# Reading the interface between a minibinder and a helix-turn-helix protein

The target, a helix-turn-helix protein from Proteinivoraceae: MKRLRELRKEKKINQLKLAMDLNITQASISKYEMGKREPSLEVLEKLSDYFGVSTDYLIGKTNVRKNLDVKSLKEDEINLVIKYQQLTDKEKEMVQNYIDFLKENRKKKS

The starting design, a 73-residue minibinder: SKKQLKRVRKYKPIEKELYKKMGYSPELQEILEAIERLEKTLEGGEEEDEEDMEENLDWIRELLRELQRKARQ

Backbone model:
């Protein structure tokens, strides 16, 4: 699991610390990172909880770290996603640029 | 590696000395457990990435250094 190694390095912890926090062996963490062993579902859930990412992200099925919880979205946010999905790729780029512009302009005023 | 095994084994007397000065603490127990787990891995002789193992050893050293500072207060 290349993503396990990336997440561990990002959090700036060593394999032994991770292993102890999860109560598994350091050798198992090493083998998971190298792809020489697949974690059990129980271990995969522990890793998901520890790093705050989805199991799908850990196993490489998505590039999105967390599953979107639709129940936590406000109605206007859901409607925005629906509208965005109807746009062309060029229009999506324009929207993304405008969002970035708004965020950058807010930093200049602070 | 045999060099890394010797290094982790050198941490044992340092941890014991701290225990004599400070008595029991959760921090000392964590260090002891870390030393024992790493020693077991190194004794098993399984192939480990050199840099990853150096990080493990450095972590134990930093924990020991922090407790040595606290013991001086």
């Amino acid at each position: 699991m290349k993503r396990l190694r990336e997440l561990r390095k990002e959090k700036k912890i060593n394999q032994l610390k991770l292993a102890m926090d999860l109560n598994i062996t350091q050798a198992s963490i090493s083998k998971y990172e190298m792809g020489k062993r697949e974690p059990s579902l129980e271990v995969l859930e522990k890793l998901s909880d520890y790093f705050g990412v989805s199991t799908d992200y850990l196993i490489g099925k998505t590039n999105v770290r967390k599953n979107l919880d639709v129940k936590s979205l406000k109605e206007d946010e859901i409607n925005l996603v629906i509208k965005y999905q109807q746009l062309t790729d060029k229009e999506k780029e324009m929207v993304q640029n405008y969002i970035d512009f708004l965020k950058e302009n807010r930093k200049k005023k602070s | 590696s045999k060099k890394q095994l010797k290094r982790v084994r050198k941490y044992k007397p340092i941890e014991k000395e701290l225990y004599k000065k400070m008595g029991y603490s959760p921090e000392l127990q964590e260090i002891l457990e870390a030393i024992e787990r790493l020693e077991k891995t190194l004794e098993g002789g399984e192939e480990e990435d050199e840099e990853d193992m150096e990080e493990n050893l450095d972590w134990i050293r930093e924990l020991l250094r922090e407790l040595q500072r606290k013991a001086r207060q």

The site centers on a greasy patch formed by the target's L16 and M20. Around it lie the target's polar N14, Q15, Q26 and S30 and its basic R5, R8, K9, K17 and K31. The binder covers the patch with helices 2 and 3, while acidic residues in helix 3 and the connecting loop reach the surrounding groups.

All complexes here are computer models, and every binding outcome is a prediction drawn from them, not a measurement. Each mutant carries one swap in the binder and is compared with the parent, the best design so far.

## The charged rim and the leucine patch

What does E55K, in helix 3, do to the design?

Prediction: It is expected to hurt. The parent's E55 forms salt bridges with the target's R8 and K9, whereas the mutant cannot be placed reliably on the target. Lysine probably turns attraction into repulsion.

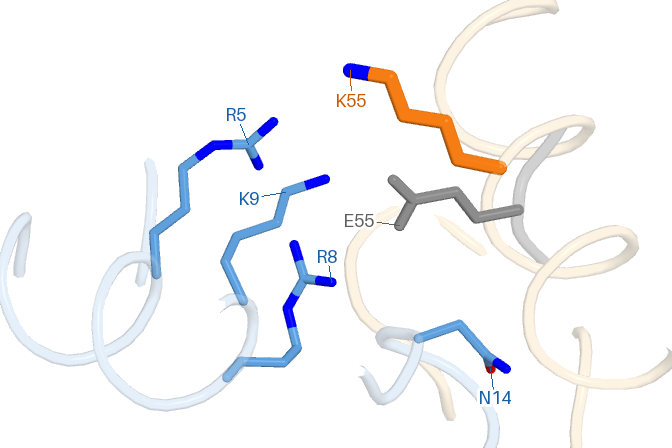
E55K laid onto the parent's pose near target R5, R8, K9 and N14, with the old side chain gray, the new one orange and target residues blue. Throughout, dashed lines are the polar contacts of just the one model drawn; the description keeps to bonds found in a majority of the models.

How does E48K, in the loop, fare?

Prediction: This is a large predicted loss. Binder E48 hydrogen-bonds to the target's Q26 and S30, and with lysine no dependable complex emerges. Glutamate accepts hydrogen bonds while lysine's side chain only donates them, which may make it a poor substitute.

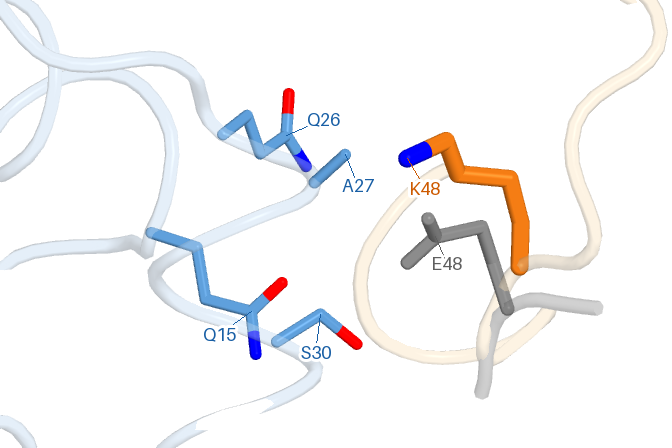
E48K beside target Q15, Q26, A27 and S30.

What about E55Q, which keeps the shape and removes the charge?

Prediction: The mutant is inferior by the score. Glutamine cannot form salt bridges with the target's R8 and K9, and the binding position again becomes uncertain. Together with E55K, this suggests that the negative charge itself matters in this parent.

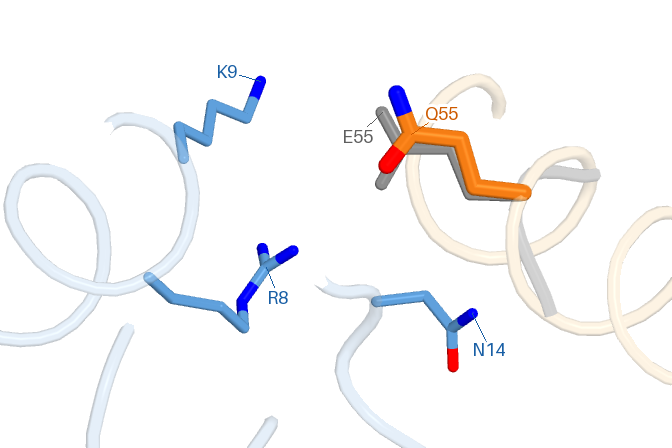
E55Q beside target R8, K9 and N14.

What follows from L38R, in helix 2?

Prediction: Expect a much weaker binder. The parent's L38 rests against the target's L16, but the mutant finds no convincing placement. A charged group is costly to bury, which probably makes arginine unsuitable here.

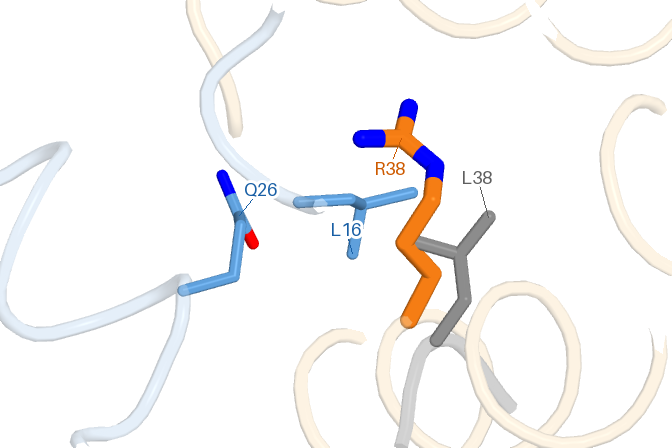
L38R beside target L16 and Q26.

## The two helical faces and the loop between them

How does E30Y, in helix 2, compare?

Prediction: It is expected to help. Binder E30 has a salt bridge with the target's K17, while Y30 lies against the target's M20. Binder R37 also gains a hydrogen bond to the backbone of target A19. Covering methionine with an aromatic ring seems worth more than an ion pair that competes with water. E30Y joins the parent.

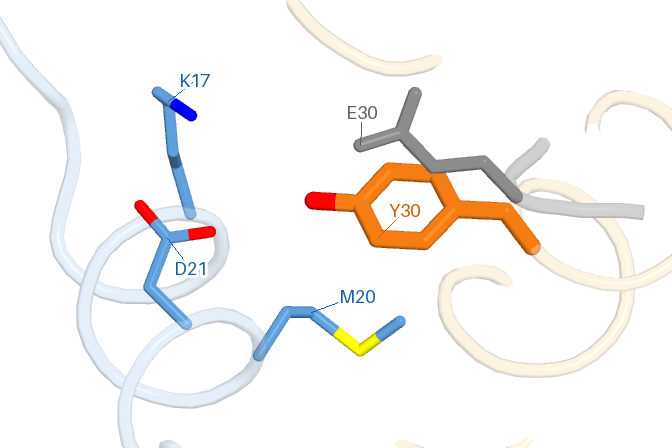
E30Y beside target K17, M20 and D21.

Does T41N, further along helix 2, make a difference?

Prediction: The score is about level, so T41 stays. Threonine hydrogen-bonds to the target's Q26 and touches A27, while asparagine only grazes them. Binder A34 gains contact with target L16, and binder E47 and D49 pair with target K36 and R5. However, binder E33 and R37 leave target M20, and R37 loses its bond to target A19. These changes may cancel.

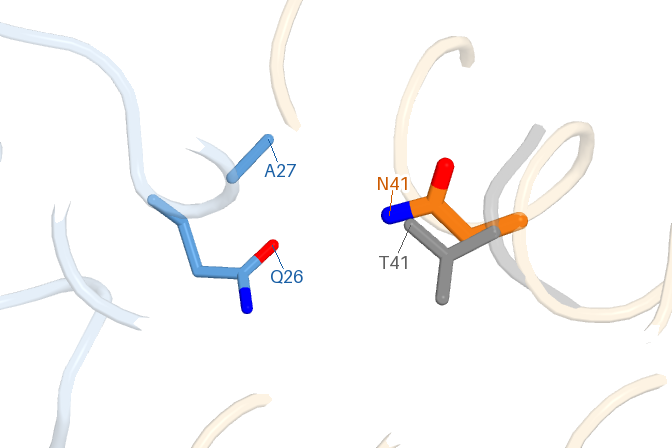
T41N near target Q26 and A27, with the old binder laid onto the new pose.

What happens with N56F, in helix 3?

Prediction: It is expected to hurt badly. Binder N56 hydrogen-bonds to the backbone of the target's Q15 and L16 and leans on L16. With phenylalanine, the model offers no trustworthy arrangement. The rigid ring cannot replace those bonds and may be too bulky for the space.

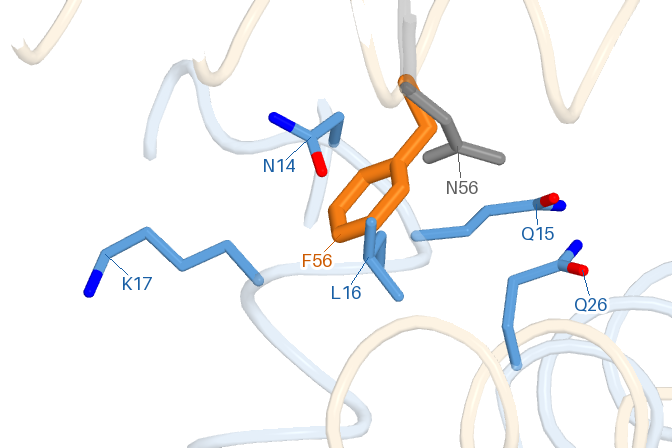
N56F laid onto the parent's pose near target N14, Q15, L16, K17 and Q26.

What does E48K do now that the parent carries Y30?

Prediction: The result is a predicted loss. K48 makes no lasting contact, and the neighboring binder E47 takes over the hydrogen bonds to the target's Q26 and S30. That substitution may explain the smaller penalty this time, and it suggests that these target residues favor an acidic partner.

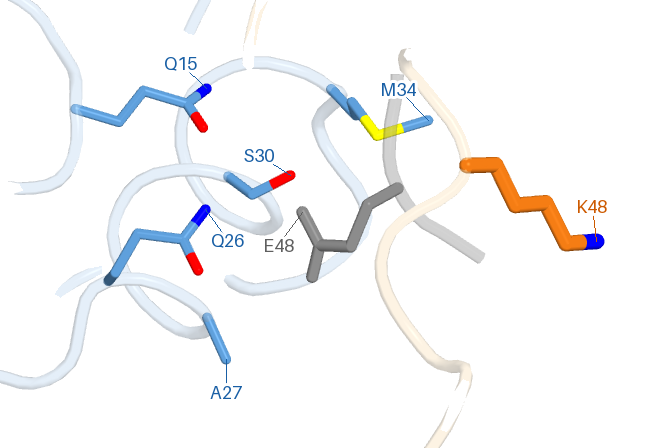
E48K beside target Q15, Q26, A27, S30 and M34.

How does N56M fare in helix 3?

Prediction: This mutant is expected to be a stronger binder. M56 gives up asparagine's bonds to the target backbone but nestles among the target's N14, Q15, L16 and Q26. Binder R37 also reaches target L16. Methionine can bend to fill a space, which may explain why it fits where phenylalanine does not. N56M is carried forward with E30Y.

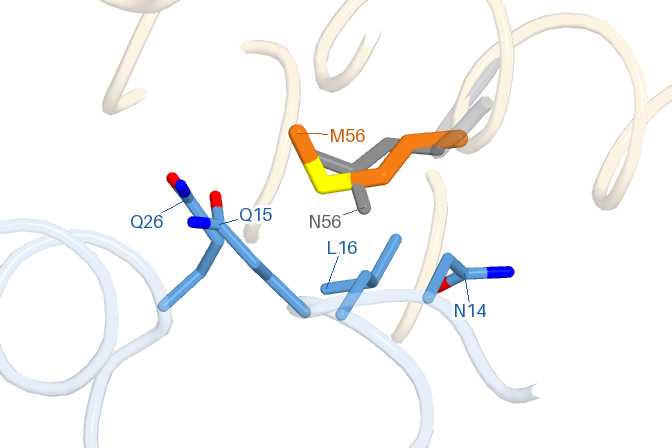
N56M beside target N14, Q15, L16 and Q26.

## Helix 3 and the edges of the site

What comes of D52E, which lengthens an acid in helix 3?

Prediction: A large loss is predicted. Binder D52 forms salt bridges with the target's R5, R8 and K9 and hydrogen-bonds to Q15, while sitting near the target's own acidic E33. The mutant has no reliable docking position. Since the charge is unchanged, the extra carbon probably misplaces the carboxylate within this cluster.

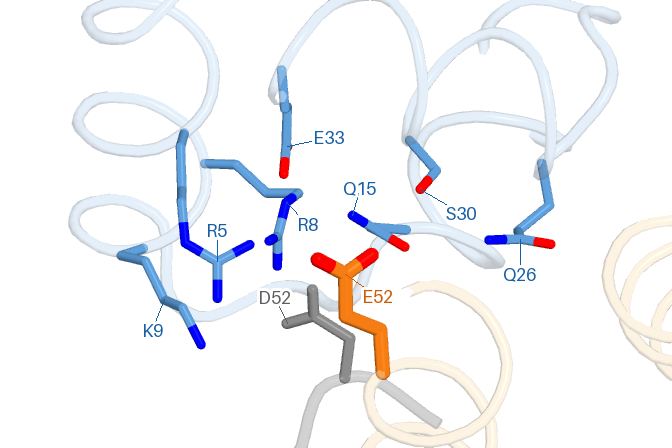
D52E laid onto the parent's pose near target R5, R8, K9, Q15, Q26, S30 and E33.

And Q68D, near the end of helix 3?

Prediction: It is far inferior by the score. Binder Q68 has no persistent contact with the target, yet the mutant's placement becomes unreliable. The contacts do not explain this. Aspartate is a poor helix former, so an effect on the binder's own structure is possible.

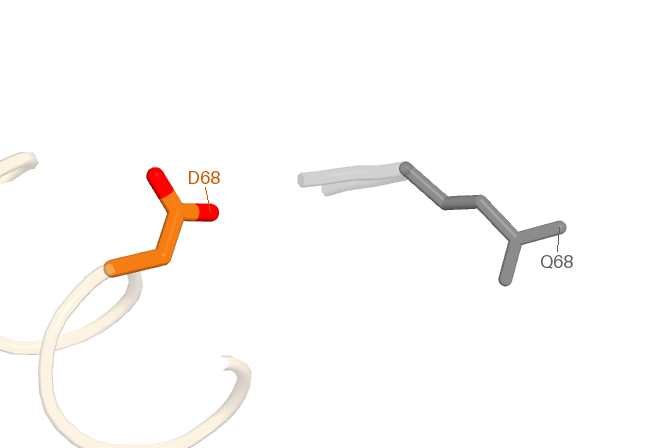
Q68D laid onto the parent's pose, with no target residue close enough to be drawn.

What is the effect of A34T, in helix 2?

Prediction: The mutant is expected to be a much weaker binder. Binder A34 sits against the target's M20, whereas T34 meets L16 instead. Binder E33 and R37 both lose target M20, and R37 loses target L16 too. The branched side chain likely keeps the helix from lying close to the patch.

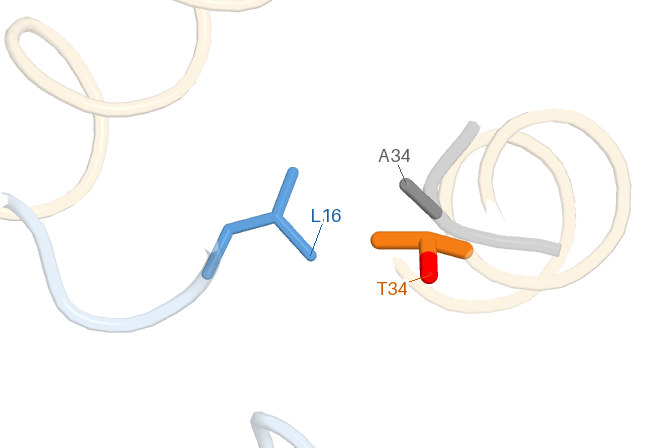
A34T near target L16, with the old binder laid onto the new pose.

Where does Y30D leave the design?

Prediction: It is expected to hurt. Aspartate only brushes the target's M20, which tyrosine covers, and binder E33 loses its contact with that methionine as well. Both acids tried at position 30 trail tyrosine, suggesting that a broad, largely nonpolar surface suits this spot.

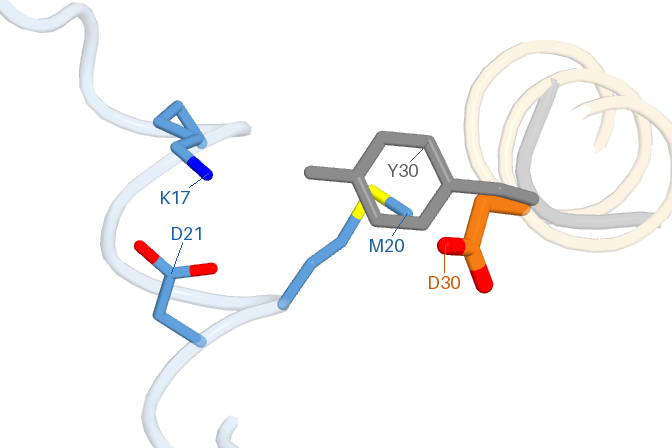
Y30D beside target K17, M20 and D21.

How does the design respond to E46Q, in the loop?

Prediction: Neither gain nor loss is expected, and E46 stays. Its salt bridge with the target's K31 disappears, Q46 finds no regular partner, and binder E55 gains contact with target N14. This peripheral ion pair appears to contribute little.

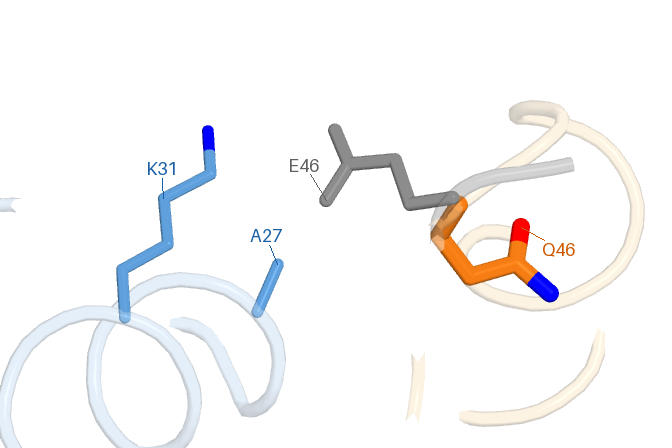
E46Q beside target A27 and K31.

## Around the target's Q26 and R5

What does R37D, a charge reversal in helix 2, bring?

Prediction: The mutant is superior by the score. Binder R37 touches the target's L16 and M20 and hydrogen-bonds to N23 and the backbone of I24. D37 instead tucks against target L16, T25 and Q26 and bonds to the Q26 backbone. Backbone NH groups near the start of a helix are good partners for a carboxylate, which may explain the gain.

Binder A34, L38 and E55 also gain contacts with target L16, Q26 and N14, respectively. These changes appear to outweigh the loss of binder D52's hydrogen bond to target Q15, E55's salt bridge to target K9 and W59's contact with target M20. R37D joins E30Y and N56M in the parent.

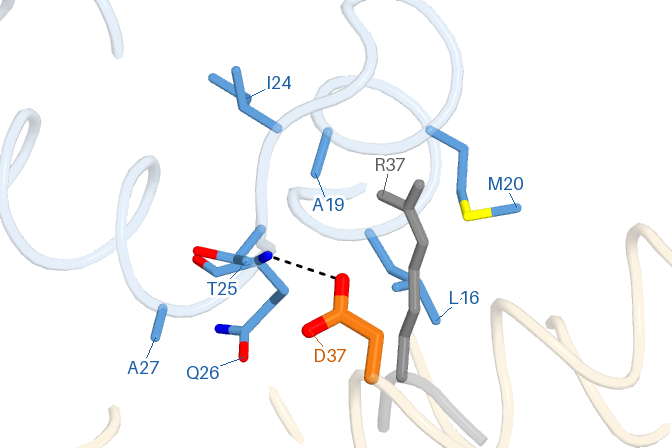
R37D beside target L16, A19, M20, I24, T25, Q26 and A27.

What about D49V, in the loop?

Prediction: It is expected to hurt considerably. Binder D49 only skims the target's R5, and V49 has no stable contact. However, binder E46 loses its salt bridge with target K31, and binder D52 loses target R8 and Q15. Aspartate may shape the loop and so position its neighbors.

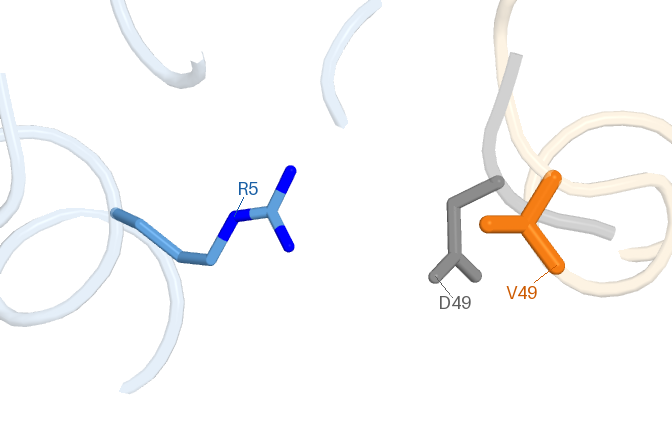
D49V beside target R5.

How does D37S compare with the parent?

Prediction: A weaker binder is expected. Serine hardly reaches the target's L16 and Q26 and lacks aspartate's backbone bond, while binder E33 loses target M20. Binder D52 and E55 regain their links to target Q15 and K9, apparently without making up the difference.

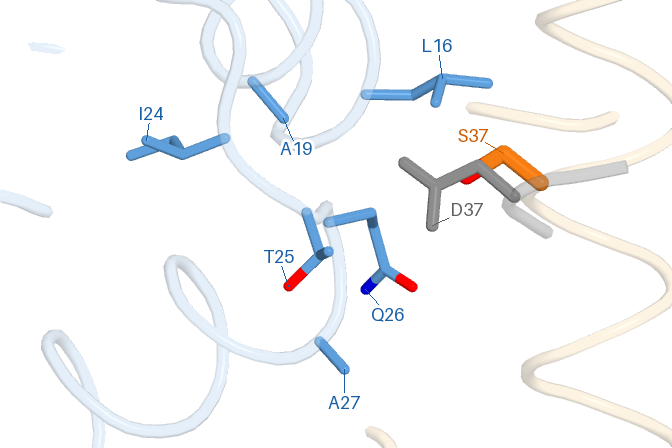
D37S beside target L16, A19, I24, T25, Q26 and A27.

And D37N, with aspartate's shape but no charge?

Prediction: The predicted loss is large. N37 hydrogen-bonds to the target's Q26 and touches A27, but the binder shifts. Binder E27 now meets target M20, and Y30 meets target N23 and I24. Binder E33 and A34 leave target M20, and L38 leaves target L16. Since arginine, serine and asparagine all trail aspartate, its negative charge probably helps hold the alignment.

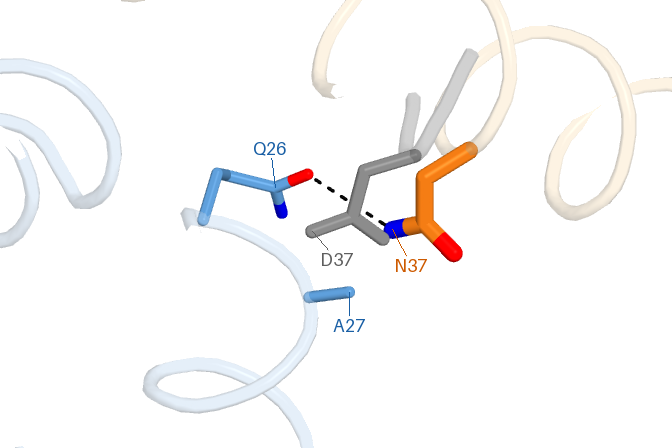
D37N near target Q26 and A27, with the old binder laid onto the new pose.

What changes with T41S, in helix 2?

Prediction: Binding is expected to stay about the same, so T41 remains. Serine keeps the hydrogen bond to the target's Q26, though binder E55 loses contact with target N14. Threonine's methyl group seems dispensable, and the level result for T41N suggests that even the bond is not essential.

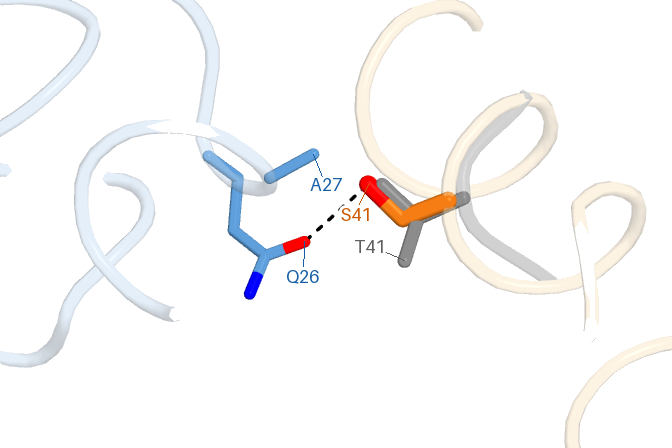
T41S beside target Q26 and A27.

## The whole interface

The best design is E30Y+R37D+N56M. It is expected to be a much stronger binder than the start, and its interface is modeled with confidence.

Its sequence: SKKQLKRVRKYKPIEKELYKKMGYSPELQYILEAIEDLEKTLEGGEEEDEEDMEEMLDWIRELLRELQRKARQ

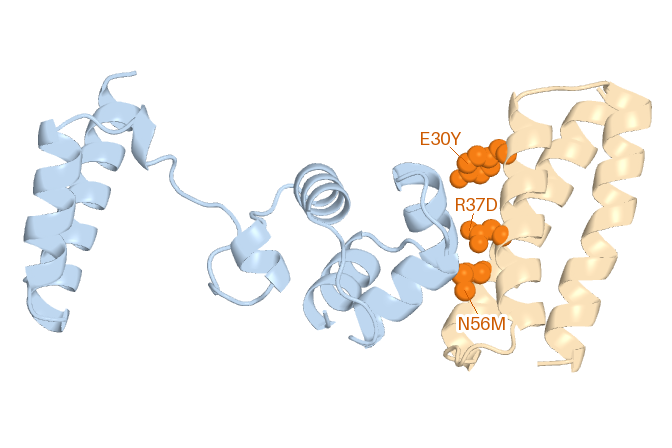
The final complex, with the target pale blue, the binder pale orange and the side chains that differ from the start as orange spheres.

The predictions favor close, mostly nonpolar cover over the target's L16 and M20. In the binder, that means an aromatic ring at 30, a small alanine at 34, leucine at 38 and a flexible methionine at 56. Binder E33, W59 and I60 also line this patch, though they are untested.

Around the patch, the predictions favor precisely placed acids: binder D37 at the backbone of target Q26, E48 at target Q26 and S30, and the short D52 among target R5, R8 and K9. Binder E55 is preferred in the starting design, although in the final model it lies against target N14 without its salt bridges. Binder D49 and Q68 are worth keeping despite little or no direct contact. Position 41 tolerates the small polar residues tried, and position 46 can do without its charge.

The models argue against positive charge at binder positions 38, 48 and 55, an acid at 30, branching at 34, a rigid ring at 56, a longer acid at 52 and the removal of the negative charge at 37.